Interviewer: The target is superoxide dismutase from Terrisporobacter.

Target sequence: MAIIHGNKDNPSIRGEVLFYQLDDGVYIKAYIIGIPDTNSKGEPTKFHGFHIHERGDCTIDKSEDPFPSVGSHFNPNNNIHPFHSGDLPPILSANGIGILSVFTNSFRVIDILERSIILHEDRDDFTSQPSGMSGKKIACGVILPYHY

Starting minibinder: GYEFVTRDFLEDHKDSLMDEAEEDEAFFVYMWENQTIWLNEYLEELKEEGNEETYELALYIKNELQKKYDEAKEELRRQ

A model of the two together, with the target as the first chain:
């Protein structure tokens, strides 16, 4: 389970991401509110890159890069974007609400514990390296154990 | 579970996917595949709660997007 919180510029973003270990893979449920309808350039946005990063460190420092300590996309098999194990379908937001339910066999829950889940301000283009031109990281959560 | 899902959310969500179906058909197909699970869970919740008006709206929206998806997927297969 990850509790999602916004960066300094997006304090209204809140949500949760649940990870259910099933026999054949992981069932992921995301429910996020307070998602802005414009990016940092003032452009309308509705699709948001959604990725697991290597390190579960959602601290914000003085750099221009929000959440600078999360590292790269979770990529144990040395693939390129959008085929990193941590590359998930984007979140579609409407009225500040984003919902995703997806099944993946790219990892087990134990492989992603103490890593981070990141929401981006812009759409993932599914081709650009390393992050699909998804823009700034606007929300972060640490993936922790949760009993169901 | 889906207490923040409103009529406005459902309509805006549908409109965003319909727009995408015209702008980037492959992206629309991928996005719709990743929306059906939560939407089916939401429909079940509405049915259990007896919220008939919202249920019918959500079901209508699902069926319209599914129809667009079937058309888009067939068109992409021909390419």
């Amino acid at each position: 389970m990850a509790i999602i919180h916004g960066n300094k510029d997006n304090p209204s973003i809140r949500g949760e991401v649940l990870f259910y270990q099933l026999d054949d893979g992981v069932y992921i449920k995301a429910y996020i509110i307070g998602i802005p309808d414009t990016n940092s350039k003032g452009e309308p946005t509705k699709f948001h890159g959604f990725h697991i990063h290597e390190r579960g460190d959602c601290t914000i420092d003085k750099s221009e890069d929000p959440f600078p300590s999360v590292g790269s996309h979770f990529n144990p098999n040395n693939n390129i974007h959008p085929f990193h194990s941590g590359d998930l379908p984007p979140i579609l937001s409407a009225n500040g609400i984003g919902i995703l339910s997806v099944f993946t066999n790219s990892f087990r829950v134990i492989d992603i514990l103490e890593r981070s889940i990141i929401l981006h301000e812009d759409r993932d283009d599914f081709t650009s390296q390393p992050s699909g031109m998804s823009g700034k990281k606007i929300a972060c959560g640490v993936i922790l154990p949760y009993h169901y | 579970g889906y207490e923040f899902v409103t009529r406005d959310f459902l309509e805006d969500h549908k409109d965003s996917l319909m727009d995408e179906a015209e702008e980037d058909e492959a992206f629309f197909v991928y996005m719709w595949e990743n929306q059906t699970i939560w939407l089916n869970e939401y429909l079940e919740e509405l049915k259990e709660e007896g919220n008939e008006e919202t249920y019918e709206l959500a079901l209508y929206i699902k069926n319209e997007l599914q129809k667009k998806y079937d058309e888009a997927k067939e068109e992409l297969r021909r390419q």

Designer: All structures and binding changes here are computed predictions, not laboratory measurements.

Interviewer: The first trial makes binder replacements E20R and E41M. E20 touches target F47 and forms a salt bridge with R123; E41 hydrogen-bonds to target Y27 and pairs with K29. Does the variant at least match the start?

Designer: No, it is predicted to fall far short. No reliable pose emerges, plausibly because both salt bridges are sacrificed and arginine faces a positive patch.

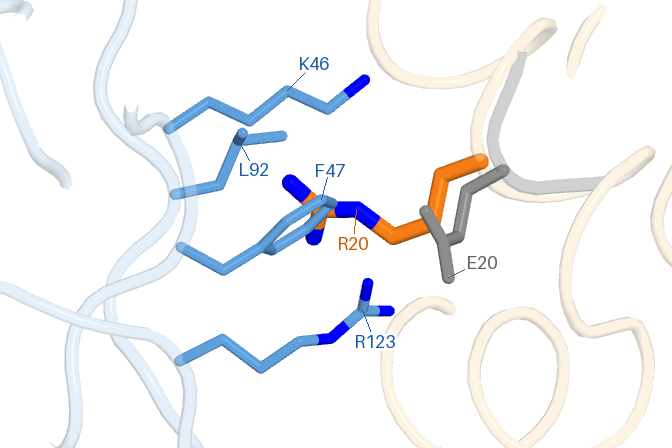
E20R overlaid on the earlier pose near target F47 and R123, with the old side chain gray, the new orange and target residues blue. Only one of the repeated predictions is pictured each time, with dashes for its possible hydrogen bonds; a bond that most other predictions lack is treated as absent in the text.

Interviewer: Would G1S, which grazes target Y31, strengthen binding alongside E41Q, at target Y27 and K29?

Designer: No, predicted binding stays about the same. S1 remains peripheral, and Q41 keeps the hydrogen bond without the salt bridge, suggesting that this charge is dispensable.

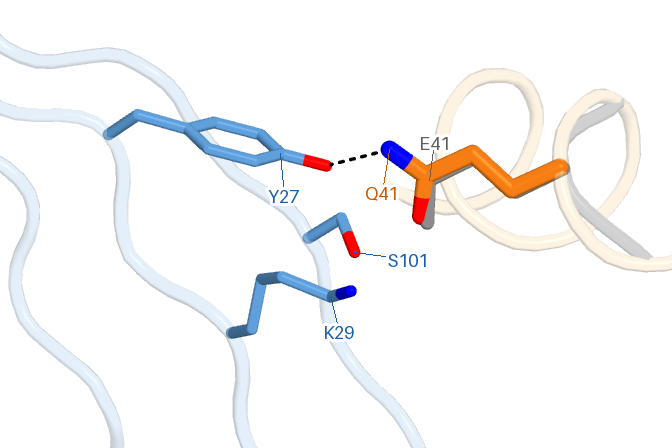
E41Q beside target Y27, K29 and S101.

Interviewer: Y2 rests on target I99, and D8 grazes target N95. Is Y2L with D8V harmful or helpful?

Designer: Neither, by prediction. L2 keeps the I99 contact and V8 settles against N95, so an aliphatic side chain seems adequate at position 2.

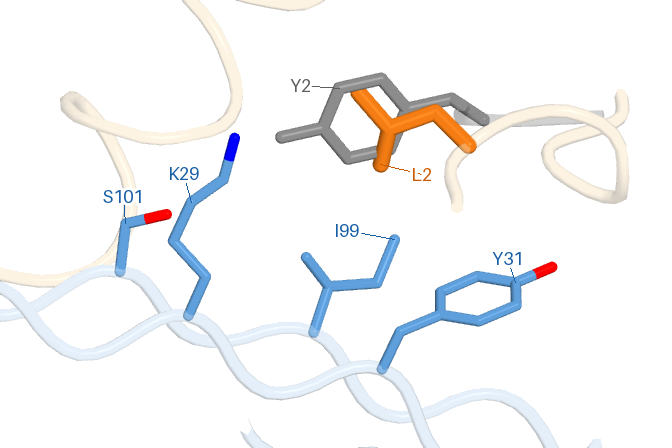
Y2L beside target Y31 and I99.

Interviewer: F27 sits among target F47, P90, R123 and F126, and N34 touches target P89. Does F27Y with N34H measure up to the running best?

Designer: Yes, it is predicted to surpass it, and both replacements carry forward. Binder Y27 gives up P90 but hydrogen-bonds to the target's D124 backbone, H34 adds target L100, and E20 gains a salt bridge to target K46. The added hydroxyl, the histidine ring or both could be responsible.

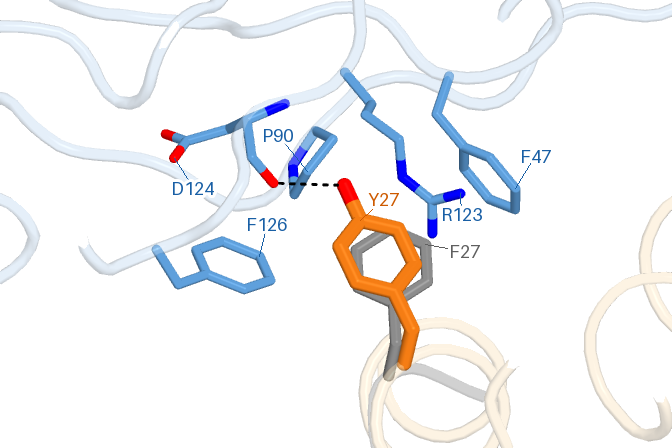
F27Y among target F47, R123, D124 and F126.

Interviewer: I37 lies against target Y27 and S101, while E52 has no lasting contact. Would I37V with E52Y bind more strongly?

Designer: No, modelled binding is about level. Position 52 stays uninvolved and valine keeps both contacts, so the smaller side chain apparently suffices.

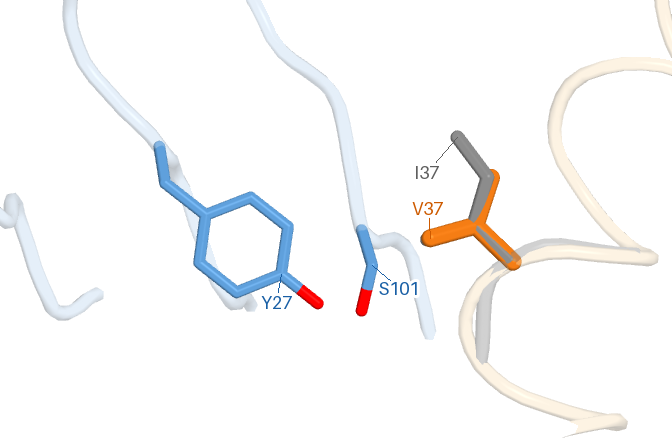
I37V beside target Y27 and S101.

Interviewer: F9 covers target A94, I97 and I99, and binder Y27 bonds to target D124. Do F9T and Y27F hurt or help?

Designer: Neither, the prediction suggests. T9 loses I99 and F27 loses the hydrogen bond. New bonds from binder D12 and Q35 to the target's backbone may compensate.

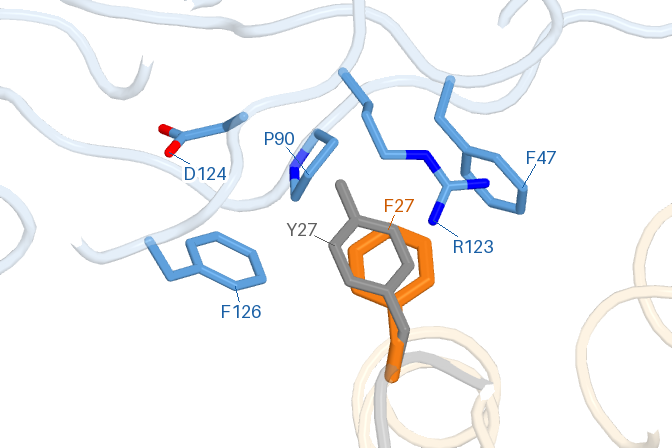
Y27F among target F47, P90, D124 and F126.

Interviewer: At those same sites, does F9P with Y27T hold up against the running best?

Designer: No, it is predicted to do far worse, with no dependable pose. Proline may disrupt the first helix, and threonine probably cannot fill the aromatic ring's space.

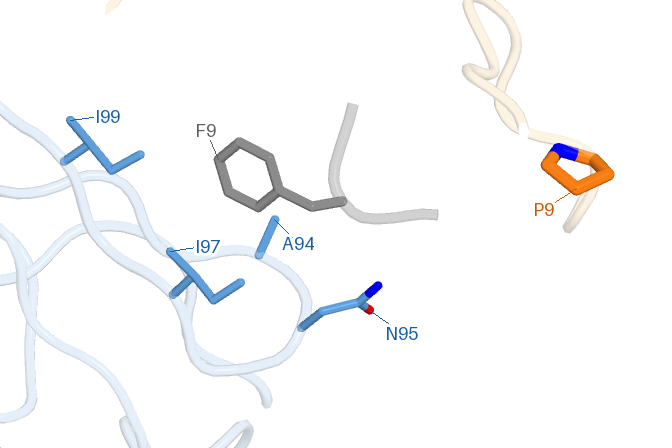
F9P overlaid on the earlier pose near target A94, I97 and I99.

Interviewer: F4 touches target Y31 and I33, with a backbone hydrogen bond to Y31. Would F4Y plus Y27F, beside target D124, tighten binding?

Designer: No, predicted binding weakens. Y4 keeps its contacts, but the D124 bond and E20's bridge to target K46 disappear. Both losses were tolerated alongside F9T, so they may not be the whole explanation.

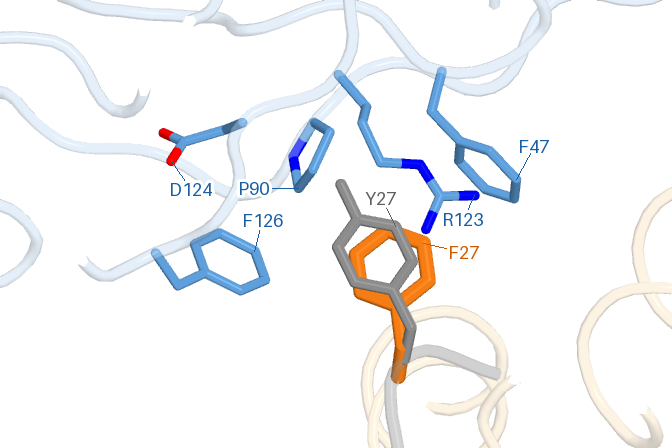
Y27F beside target R123, D124 and F126.

Interviewer: E3's backbone bonds to target Y31, and E41 engages target Y27 and K29. Is E3A with E41A harmful or helpful?

Designer: Very harmful, by prediction, leaving no trustworthy pose. Alanine can still make backbone bonds, so I suspect the loss of E41's polar side chain, though neither replacement is isolated.

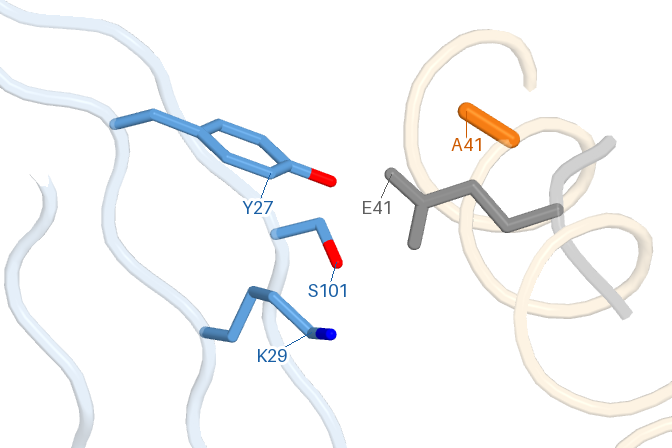
E41A near target Y27, K29 and S101.

Interviewer: Y2 contacts target I99, and I37 contacts target Y27 and S101. Does Y2F with I37V clear the bar?

Designer: Yes, it is predicted to bind better and becomes the running best. F2 takes over target Y31 from F4, V37 keeps its contacts, and E41 gains a hydrogen bond to S101. I37V changed little alongside E52Y, which points toward the more hydrophobic F2, although the pair may cooperate.

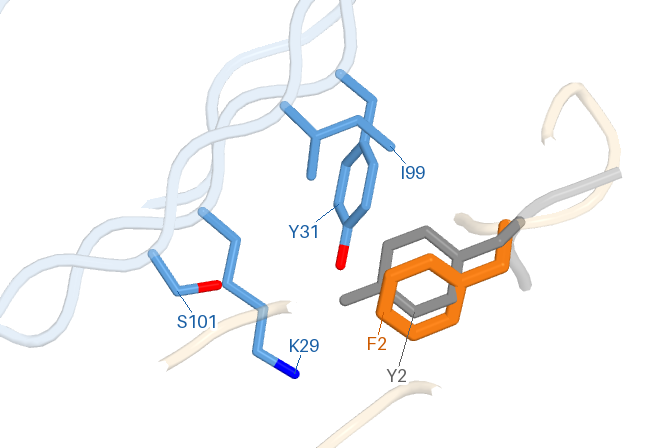
Y2F beside target Y31 and I99.

Interviewer: L17 leans on target L92, and Y30 on target P89 and F126. Would L17Q with Y30R strengthen binding?

Designer: No, it is expected to weaken sharply. No convincing pose remains, probably because polar and charged groups suit these hydrophobic surfaces poorly.

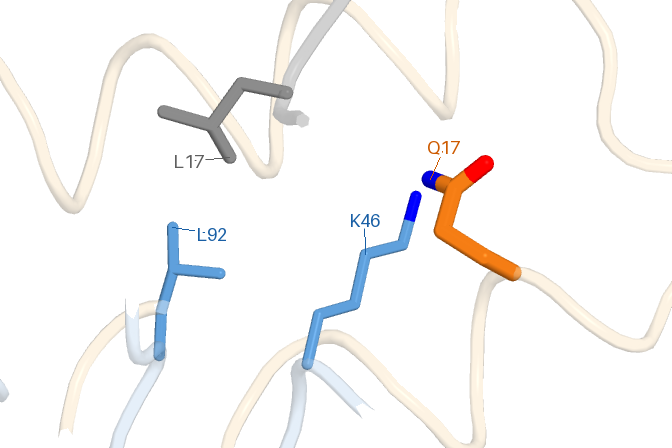
L17Q overlaid on the earlier pose near target K46 and L92.

Interviewer: F9 spans target A94, I97 and I99, and Q35 now touches target L92. Do F9G and Q35V help or harm?

Designer: They do great harm in the prediction. Neither new residue holds a steady contact. Glycine removes the ring and may loosen the helix, while valine may be too short to reach L92.

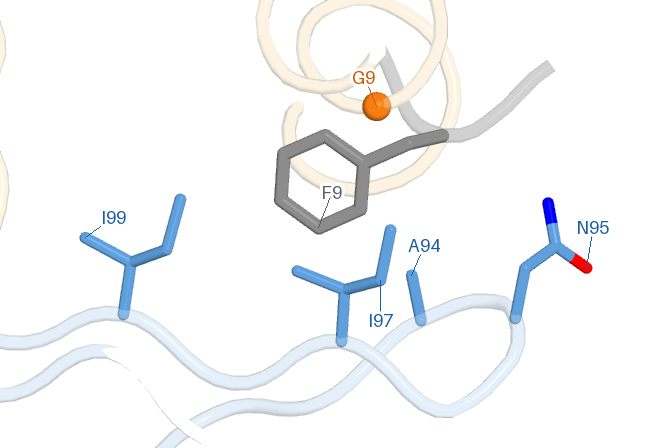
F9G near target A94, I97 and I99.

Interviewer: Does Q35A, at target L92, match the running best when combined with V37I, at target Y27 and S101?

Designer: No, it is predicted to fall far below, without a reliable pose. Isoleucine was tolerated at 37 earlier, so losing glutamine's reach is the likelier cause.

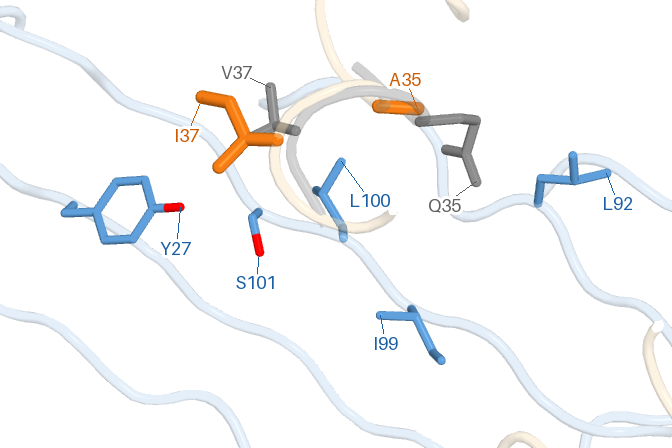
Q35A and V37I overlaid on the earlier pose near target Y27, L92 and S101.

Interviewer: S16 has a backbone hydrogen bond with target K46. Would S16D improve binding together with F9L, over target A94, I97 and I99?

Designer: No, computed binding weakens. L9 misses I99, and although D16 adds packing against K46, E20 loses its bridge there. The smaller hydrophobe or competition between the acids could explain it.

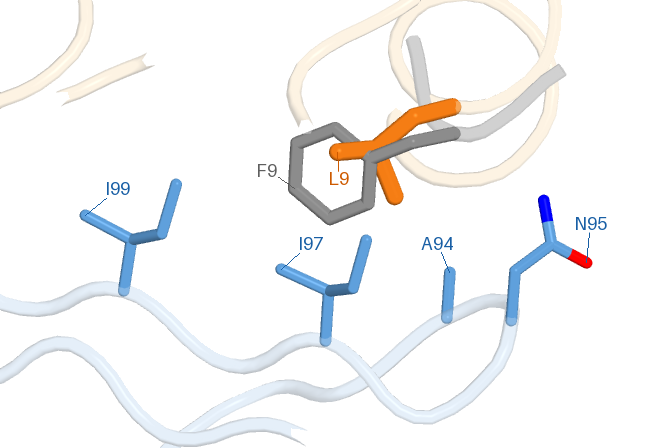
F9L beside target A94, I97 and I99.

Interviewer: D19 brushes target K46, and M31 nestles against target F47 and P90. Is D19N with M31Q harmful or helpful?

Designer: Severely harmful, as modelled. The binder shifts, and neither position keeps a stable contact. Glutamine's amide probably suits that hydrophobic patch poorly, though D19N may contribute.

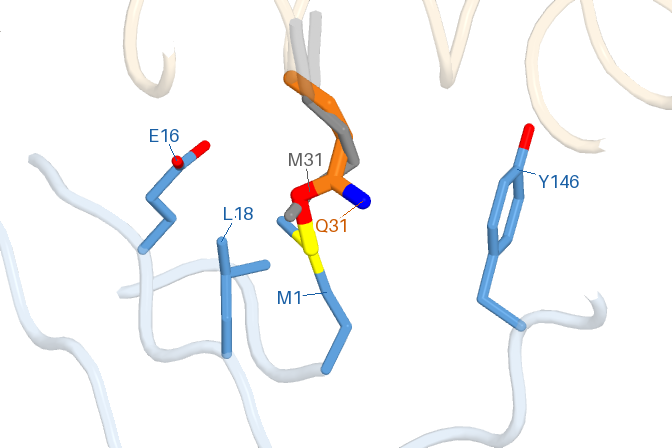
M31Q with the old binder overlaid on the new pose, near target M1, E16, L18 and Y146.

Interviewer: G1 skims target E16 and Y31, while H13 rests on target L92. Is G1I with H13D at least as good as the running best?

Designer: No, it is predicted to fall short. I1 stays peripheral, D13 hardly reaches L92, and F4 displaces F2 at Y31. A short, charged side chain is probably a poor partner for leucine.

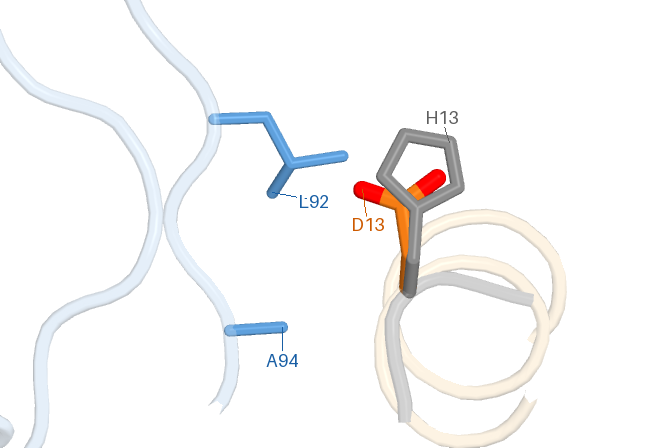
H13D near target L92 and A94.

Interviewer: Would H13V, at target L92, and Y27F, at target D124, make binding stronger?

Designer: No, it is predicted to weaken. V13 still touches L92, but the D124 bond goes, as do the polar links from S16 and E20 to target K46. Those losses may matter, though valine could share the blame.

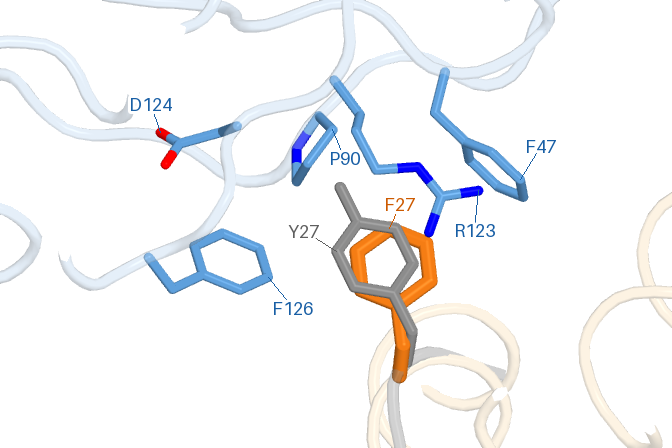
Y27F among target F47, P90, R123 and D124.

Interviewer: E20 bridges to target K46 and R123, and E41 bonds to target Y27 and S101. Does E20L with E41Q help or hurt?

Designer: It hurts predicted binding. L20 touches only target F47, and Q41 bonds only to target Y27. Since E41Q was tolerated earlier, the lost salt bridges seem likelier culprits, though the S101 bond may count too.

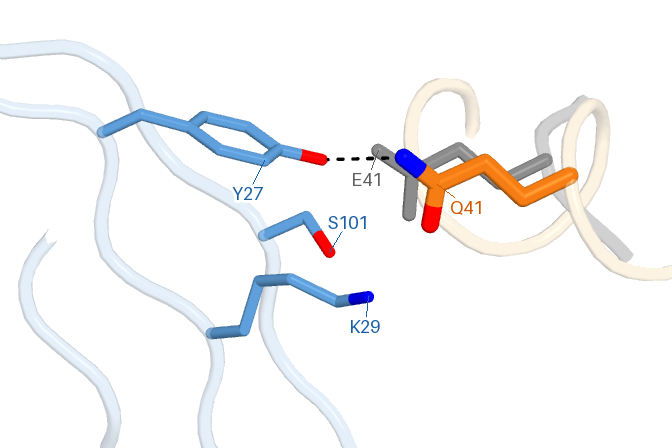
E41Q near target Y27, K29 and S101.

Interviewer: Which design is best overall?

Designer: The one carrying Y2F, F27Y, N34H and I37V. It is predicted to bind far better than the start, with a confidently modelled interface.

Final sequence: GFEFVTRDFLEDHKDSLMDEAEEDEAYFVYMWEHQTVWLNEYLEELKEEGNEETYELALYIKNELQKKYDEAKEELRRQ

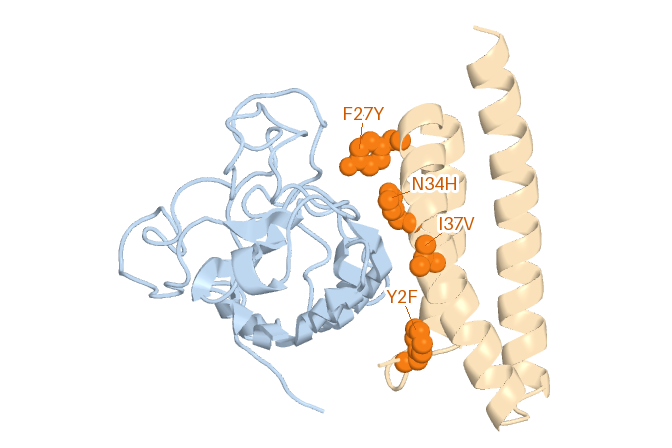
The final complex, with the target pale blue, the binder pale orange and side chains that differ from the start as orange spheres.

Interviewer: What does this target want from a binder?

Designer: The predictions favor broad hydrophobic coverage: F2, F9 and W38 around target I99, H13 and L17 on target L92, and Y30 and M31 across target F47, P89, P90 and F126. Q35's reach toward target L92 appears useful, histidine fits at 34, and valine suffices at 37.

They also favor polar anchors: an acid at 20 for target K46 and R123, tyrosine at 27 for the target's D124 backbone, and a hydrogen-bonding side chain at 41 for target Y27 and S101.

They disfavor polar replacements at 17, 30 and 31, aspartate at 13, losing the acid at 20, proline or glycine at 9, and short side chains at 27, 35 or 41. Because the replacements came in pairs, each single-position preference remains an inference.